Client: The target is a DUF6673 domain-containing protein from Oscillospiraceae, with this sequence: MSLYKFGNFEIEFDPTDVAFVEKYEFAVTKYQERITTVSKEGKASEVMMRICDIFYDVFDSLFGKGTSKKMFGKTNSVDLCAKALKQLANGMNDYSKTLELLPKGTVGSSAKGKK

The starting minibinder is: MTREEAKRAYREFRDEYSQLPNPNNLFLEEAFRKFERAIEKGESVEELEWLLLQIKALFPLAQ

Structure prediction before any mutation:
């Protein structure tokens, strides 16, 4: 189990749980697709809000409805959202580092340092 | 923001990306190409700012 922490928000997750990893992979792929197709129409504030909403959907899909509200409260900041997502991605990347701590021959070379 | 400030911000993203251990994010690389094409075509600073916003949003997943 690993701990995700952002401000006062905390939640445990398992980066070795296949079901969770699959949700994460789907969520980040969908996120990237939505960002590249987001509409630039309207005021800058409206565009920034659309981007924040795309971030919120990542966290809500992974950790449950209402998660982004607990994380960000009333604040709609692209910078804060980006920091939160980078922090999550760093935690997920530690999976391969966890495998490097296992004794040689337990995991096999096919799992070493791969996606 | 000025055109020079936009180019500087872009260069900073490119420099950071090039220093990553395995820089192979296809979405971010397409966003970089769009920015470079926008510079080449002489697009407005407003367009450059839009493209930088997308780069900023994609950058957390660069690794």
């Amino acid at each position: 189990m690993s701990l995700y922490k952002f401000g006062n928000f905390e939640i445990e997750f398992d980066p070795t749980d296949v079901a969770f990893v699959e949700k994460y992979e789907f969520a980040v792929t969908k996120y990237q697709e939505r960002i590249t197709t987001v509409s630039k129409e309207g005021k800058a504030s409206e565009v920034m809000m659309r981007i924040c909403d795309i971030f919120y959907d990542v966290f809500d899909s992974l950790f449950g409805k209402g998660t982004s509200k607990k994380m960000f409260g009333k604040t709609n900041s692209v910078d804060l959202c980006a920091k939160a997502l980078k922090q999550l991605a760093n935690g997920m990347n530690d999976y391969s580092k966890t495998l490097e701590l296992l004794p040689k021959g337990t995991v096999g070379s096919s799992a070493k340092g791969k996606k | 923001m000025t055109r020079e400030e936009a180019k500087r911000a872009y260069r900073e993203f490119r420099d950071e990306y090039s220093q990553l251990p395995n820089p192979n994010n296809l979405f971010l690389e397409e966003a970089f190409r769009k920015f470079e094409r926008a510079i080449e075509k002489g697009e407005s600073v407003e367009e450059l700012e839009w493209l930088l916003l997308q780069i900023k949003a994609l950058f957390p997943l660069a690794q």

How does it sit?

Consultant: Every structure and change in binding here is a computational prediction, not a measurement. The binder leans mainly on its third helix, which lays W50, L53, A57, L58 and P60 against a largely nonpolar target surface that includes I35, V47, I51, F55 and L85. Binder Q54 hydrogen-bonds to the backbone of target I35, while binder E47 and K56 form salt bridges with target K40 and D79. Binder N25, F27 and L61 gather around target Q32.

Client: The first candidate is E47D, in the third helix. How does it fare?

Consultant: It ranks far lower. The original glutamate pairs with target K40, but this candidate has no reliable placement on the target. Aspartate keeps the charge with less reach, though without a pose I cannot say that reach is the cause.

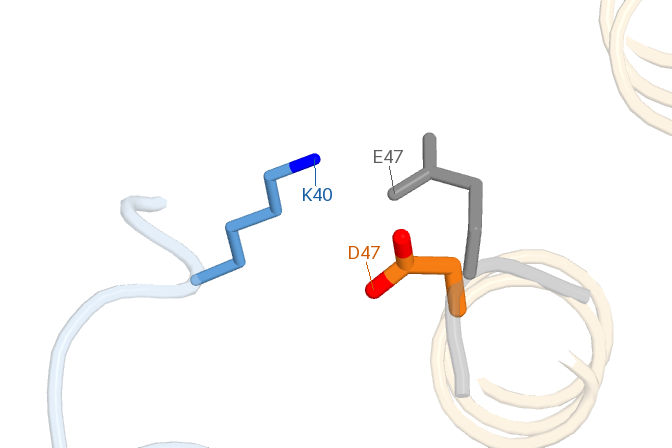
E47D overlaid on the earlier pose near target K40, with the old side chain gray, the new one orange and target residues blue. In every panel, a dashed line is a polar contact in that particular model; the discussion ignores those that don't recur across predictions.

Client: What about E16I with L58V?

Consultant: Predicted affinity is much lower. Binder E16, in the first helix, only grazes target K86, whereas L58 rests on target Q32 and I35. Shorter, branched valine may fill that space poorly, but no dependable pose emerges and the two effects cannot be separated.

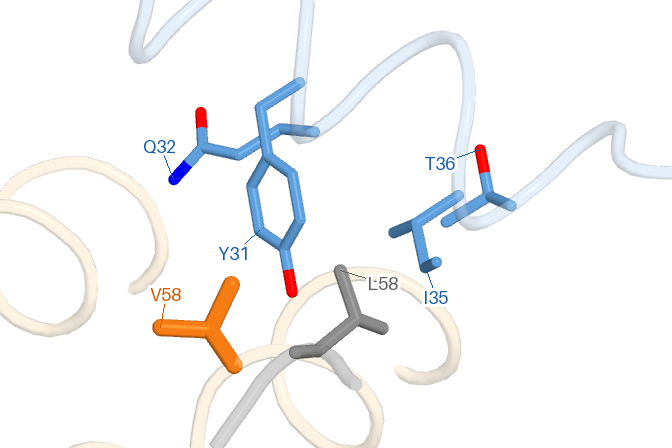
L58V beside target Y31, Q32, I35 and T36.

Client: And A57P, in the third helix?

Consultant: That ranks far lower, with no trustworthy pose. Binder A57 tucks against target I35 and F55, and its backbone hydrogen-bonds to target Y31. Proline may strain the helix at this close approach.

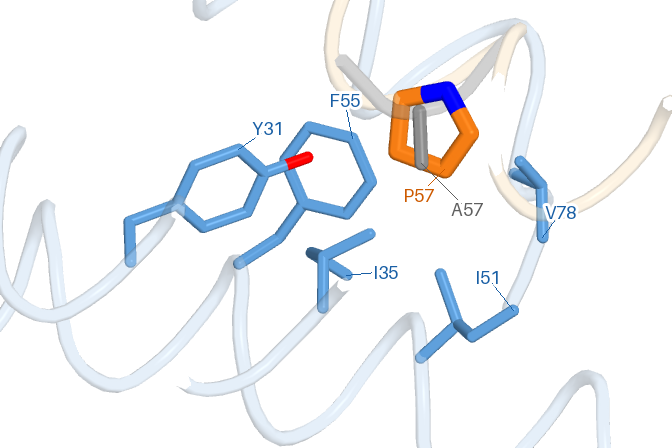
A57P overlaid on the earlier pose, with target Y31, I35 and F55.

Client: How do L53N and L58H do together?

Consultant: They give a much lower predicted affinity. Binder L53 covers target I51 and L58 covers I35, so both substitutions put polar groups against hydrocarbon. That is a plausible cost, although the resulting pose is too uncertain to inspect.

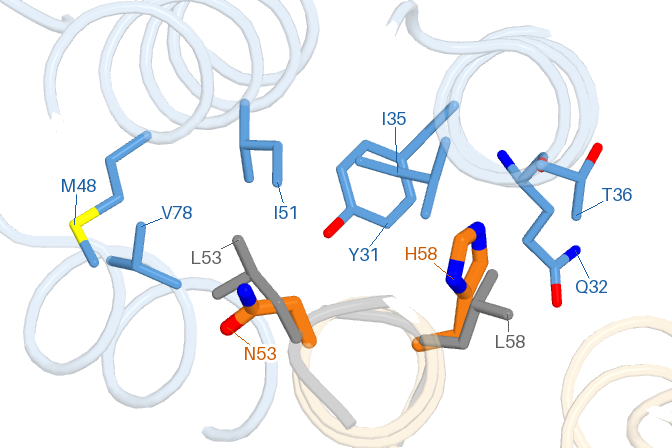
L58H and L53N overlaid on the earlier pose, with target Q32, I35 and I51.

Client: What about L53W and L58M at those same positions?

Consultant: This candidate also ranks far lower, and its placement is unresolved. Both side chains remain hydrophobic, so that alone seems insufficient. Tryptophan may crowd target I51, or flexible methionine may fit target I35 less well.

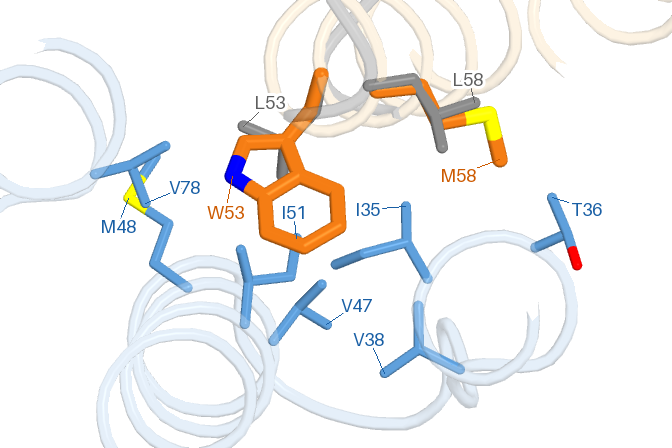
L53W and L58M overlaid on the earlier pose, with target I35, V47 and I51.

Client: And L58Y alone?

Consultant: Predicted affinity is far lower, again without a credible pose. Here the loss belongs to a single substitution, suggesting that the space by target Q32 and I35 suits leucine better than a large ring.

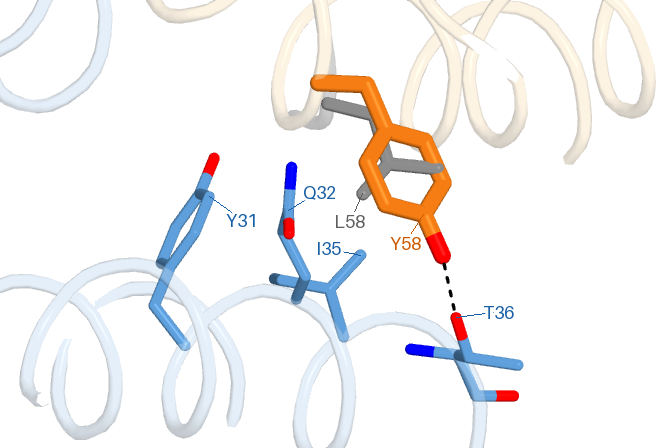
L58Y beside target Y31, Q32, I35 and T36.

Client: Next is F27Y in the second helix, with L61F in the closing loop.

Consultant: The pair ranks higher and becomes the baseline. Binder Y27 keeps phenylalanine's packing on target Q32 and E33 and adds a hydrogen bond to E33. Binder F61 keeps leucine's contacts with target V28, Y31, Q32 and L85 and also reaches A89. Either the added hydroxyl or the broader nonpolar surface could be responsible.

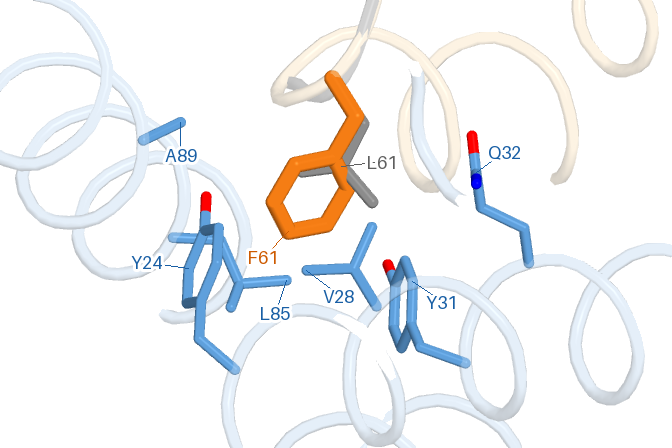
L61F among target V28, Y31, Q32, L85 and A89.

Client: What happens with Q54H and L58S?

Consultant: They rank far below the new baseline, and no convincing pose forms. Histidine may be unable to reproduce glutamine's hydrogen bond to the backbone of target I35, while small, polar serine gives up leucine's bulk against the same residue.

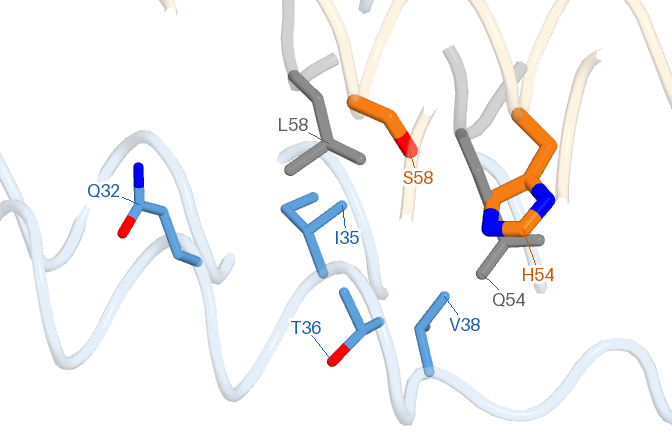
L58S and Q54H near target Q32, I35, T36 and V38.

Client: And P60I, at the end of the third helix?

Consultant: Predicted affinity is higher, so it joins the baseline. Isoleucine keeps proline's contacts with target A82, L85 and K86 and extends to F55. The binder shifts, losing L53's contact with target V78 and K56's salt bridge to target D79. Fuller hydrophobic packing seems to outweigh those losses.

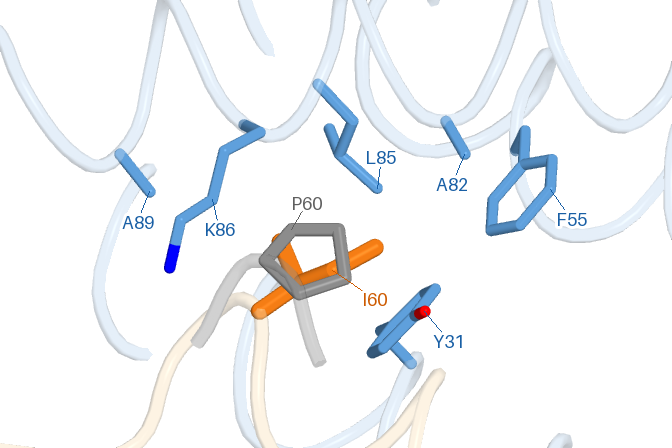
P60I among target F55, A82, L85 and K86.

Client: How about I60Y with A62Y?

Consultant: That candidate ranks much lower. Binder Y60 touches the same residues as isoleucine, and Y62 brushes target N93, where alanine has no lasting contact. The pose moves, and binder F61 gains a backbone hydrogen bond to N93. These contacts do not explain the drop, though tyrosine may be an awkward shape at 60.

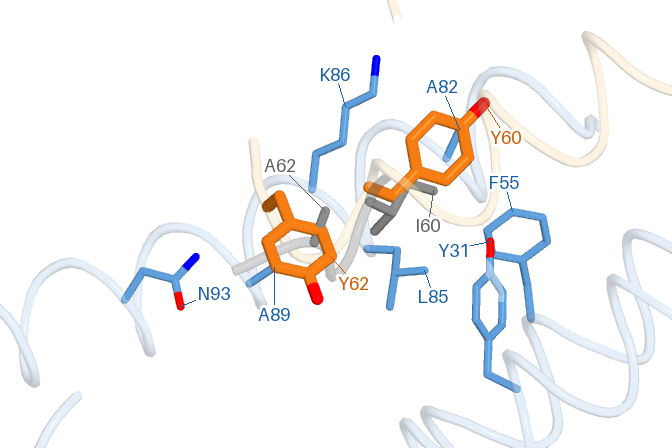
I60Y and A62Y with target F55, A82, L85, K86 and N93.

Client: What does A57P do when paired with A62S?

Consultant: Predicted affinity comes out far lower. Proline retains the backbone hydrogen bond to target Y31 and the packing on I35, position 62 stays free, and binder K34 gains a hydrogen bond to the backbone of target T36. The contacts offer no explanation, but helix strain would fit both A57P candidates.

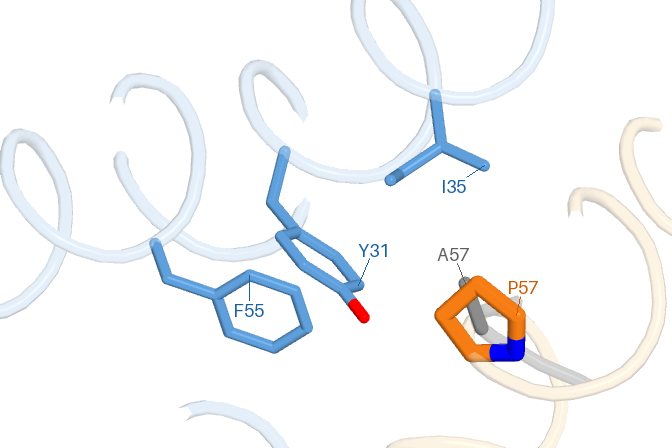
A57P beside target Y31, I35 and F55.

Client: And Y27E with A62L?

Consultant: They rank far lower. Binder E27 still meets target Q32 and T36 but loses tyrosine's packing and hydrogen bond with target E33, whose negative charge may repel it. Binder L62, like alanine, makes no steady contact, and its share is unknown.

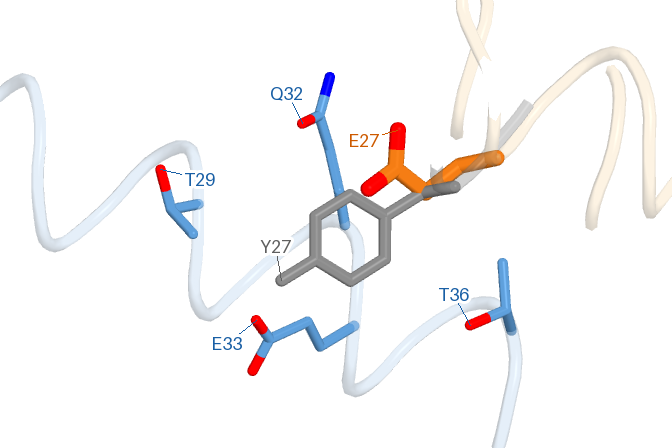
Y27E near target T29, Q32, E33 and T36.

Client: What about Y27D with L58S?

Consultant: Predicted affinity is again much lower, with no reliable pose. In the baseline, both binder residues lie against target Q32 and T36. Aspartate would put an acid near target E33, and serine would leave target I35 less covered, so either could contribute.

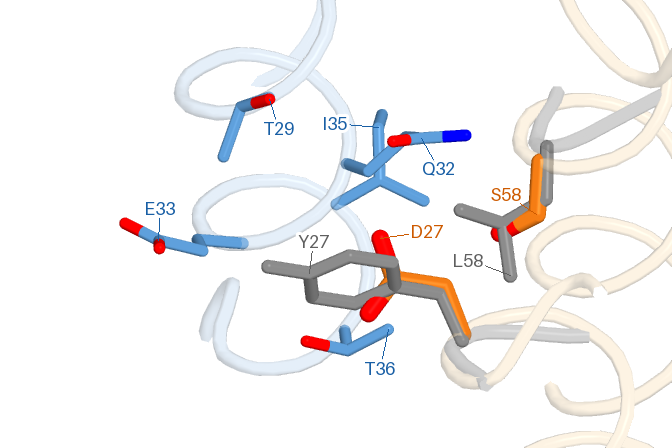
Y27D and L58S overlaid on the earlier pose, with target Q32, E33, I35 and T36.

Client: How does E47R fare with A62L?

Consultant: It ranks lower. The salt bridge to target K40 disappears, and neither binder R47 nor L62 settles against the target. Placing a positive charge near lysine is a likely cost, though the pairing prevents a firm assignment.

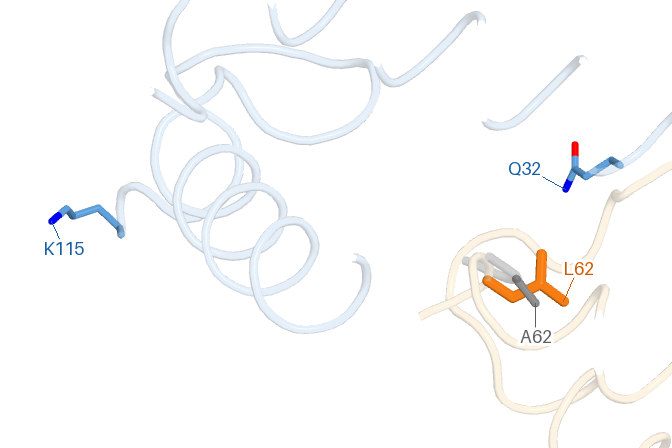
A62L with target Q32 and K115.

Client: And E47D alone, on the current baseline?

Consultant: Predicted affinity is essentially unchanged, and the baseline keeps glutamate. Aspartate makes the same salt bridge to target K40, so the shorter acid can reach. Its very different result in the starting design may reflect a less secure interface there.

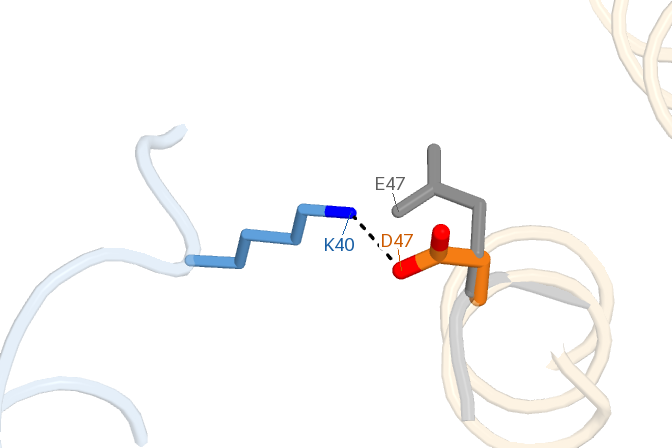
E47D beside target K40.

Client: What about A31V in the second helix, with A62P?

Consultant: This candidate ranks higher, and both substitutions carry forward. Neither alanine has a steady target contact; binder V31 just grazes target T36, and P62 stays free. That hardly explains the gain. Proline might stiffen the binder's tail, but neither substitution appears alone.

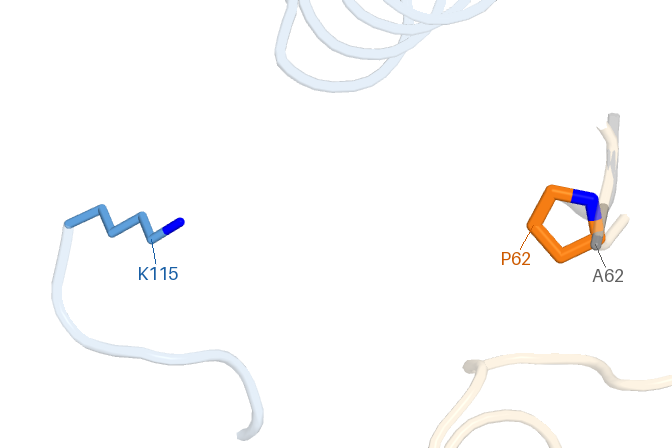
A62P with target K115.

Client: Next, Y27L with Q54N?

Consultant: Predicted affinity is far lower. Binder L27 keeps target Q32 but loses E33. Binder Q54 packs on target I35 and hydrogen-bonds to the backbone of I35 and T36, whereas asparagine only skims them, probably because it is too short. Binder L58 gains target T36, while W50 loses target S39.

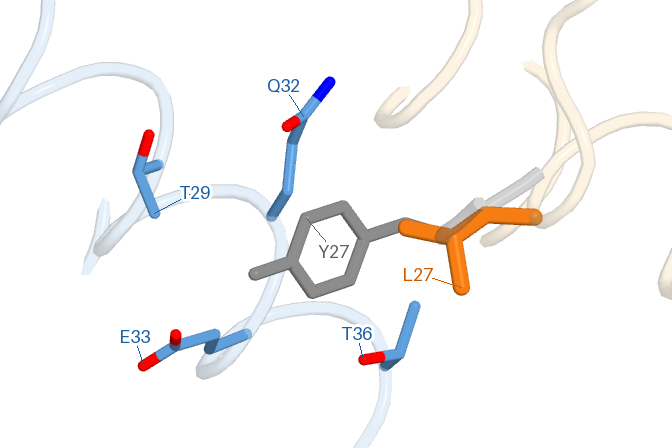
Y27L near target T29, Q32, E33 and T36.

Client: And E30L, in the second helix?

Consultant: It ranks about level, so the baseline stands. Binder E30 only brushes target T36, and leucine makes no lasting contact, consistent with a position that contributes little.

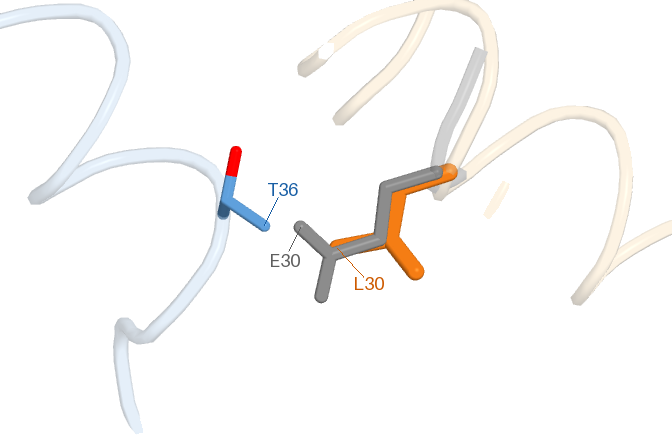
E30L near target T36.

Client: Which design is best overall?

Consultant: The one carrying F27Y, A31V, P60I, L61F and A62P. It ranks far higher than the start, with a confidently predicted interface. Its sequence is: MTREEAKRAYREFRDEYSQLPNPNNLYLEEVFRKFERAIEKGESVEELEWLLLQIKALFIFPQ

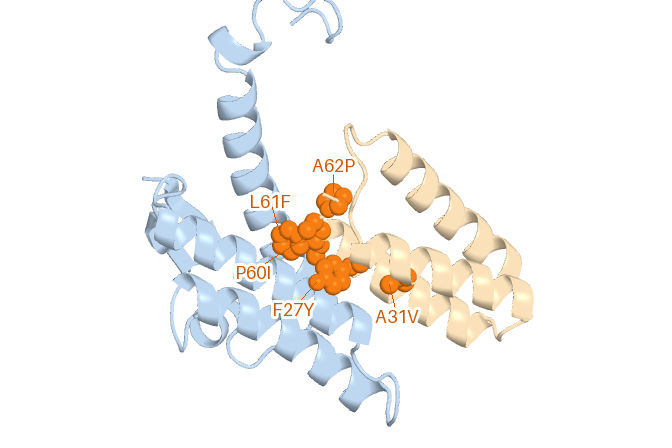
The final complex, with the target pale blue, the binder pale orange and side chains that differ from the start as orange spheres.

Client: So what does this target want from a binder?

Consultant: The predictions favor a helix with closely fitted nonpolar side chains: W50 across target V38 through K40, V47 and I51, L53 on I51, and small A57 with L58 on I35. At the helix's end, they favor I60 against target F55, A82, L85 and K86, followed by aromatic F61 against V28, Y31, L85 and A89.

Around that core, the favored polar contacts are glutamine at binder 54 reaching the target backbone, tyrosine at 27 beside target Q32 and E33, and an acid at 47 facing target K40. Binder V31 and P62 help as a pair, for unclear reasons.

The predictions argue against proline at 57 and against replacing L58, most directly with tyrosine. With less certainty, because these substitutions come in pairs, they also disfavor acids or leucine at 27, arginine at 47, asparagine or tryptophan at 53, asparagine or histidine at 54, and tyrosine at 60.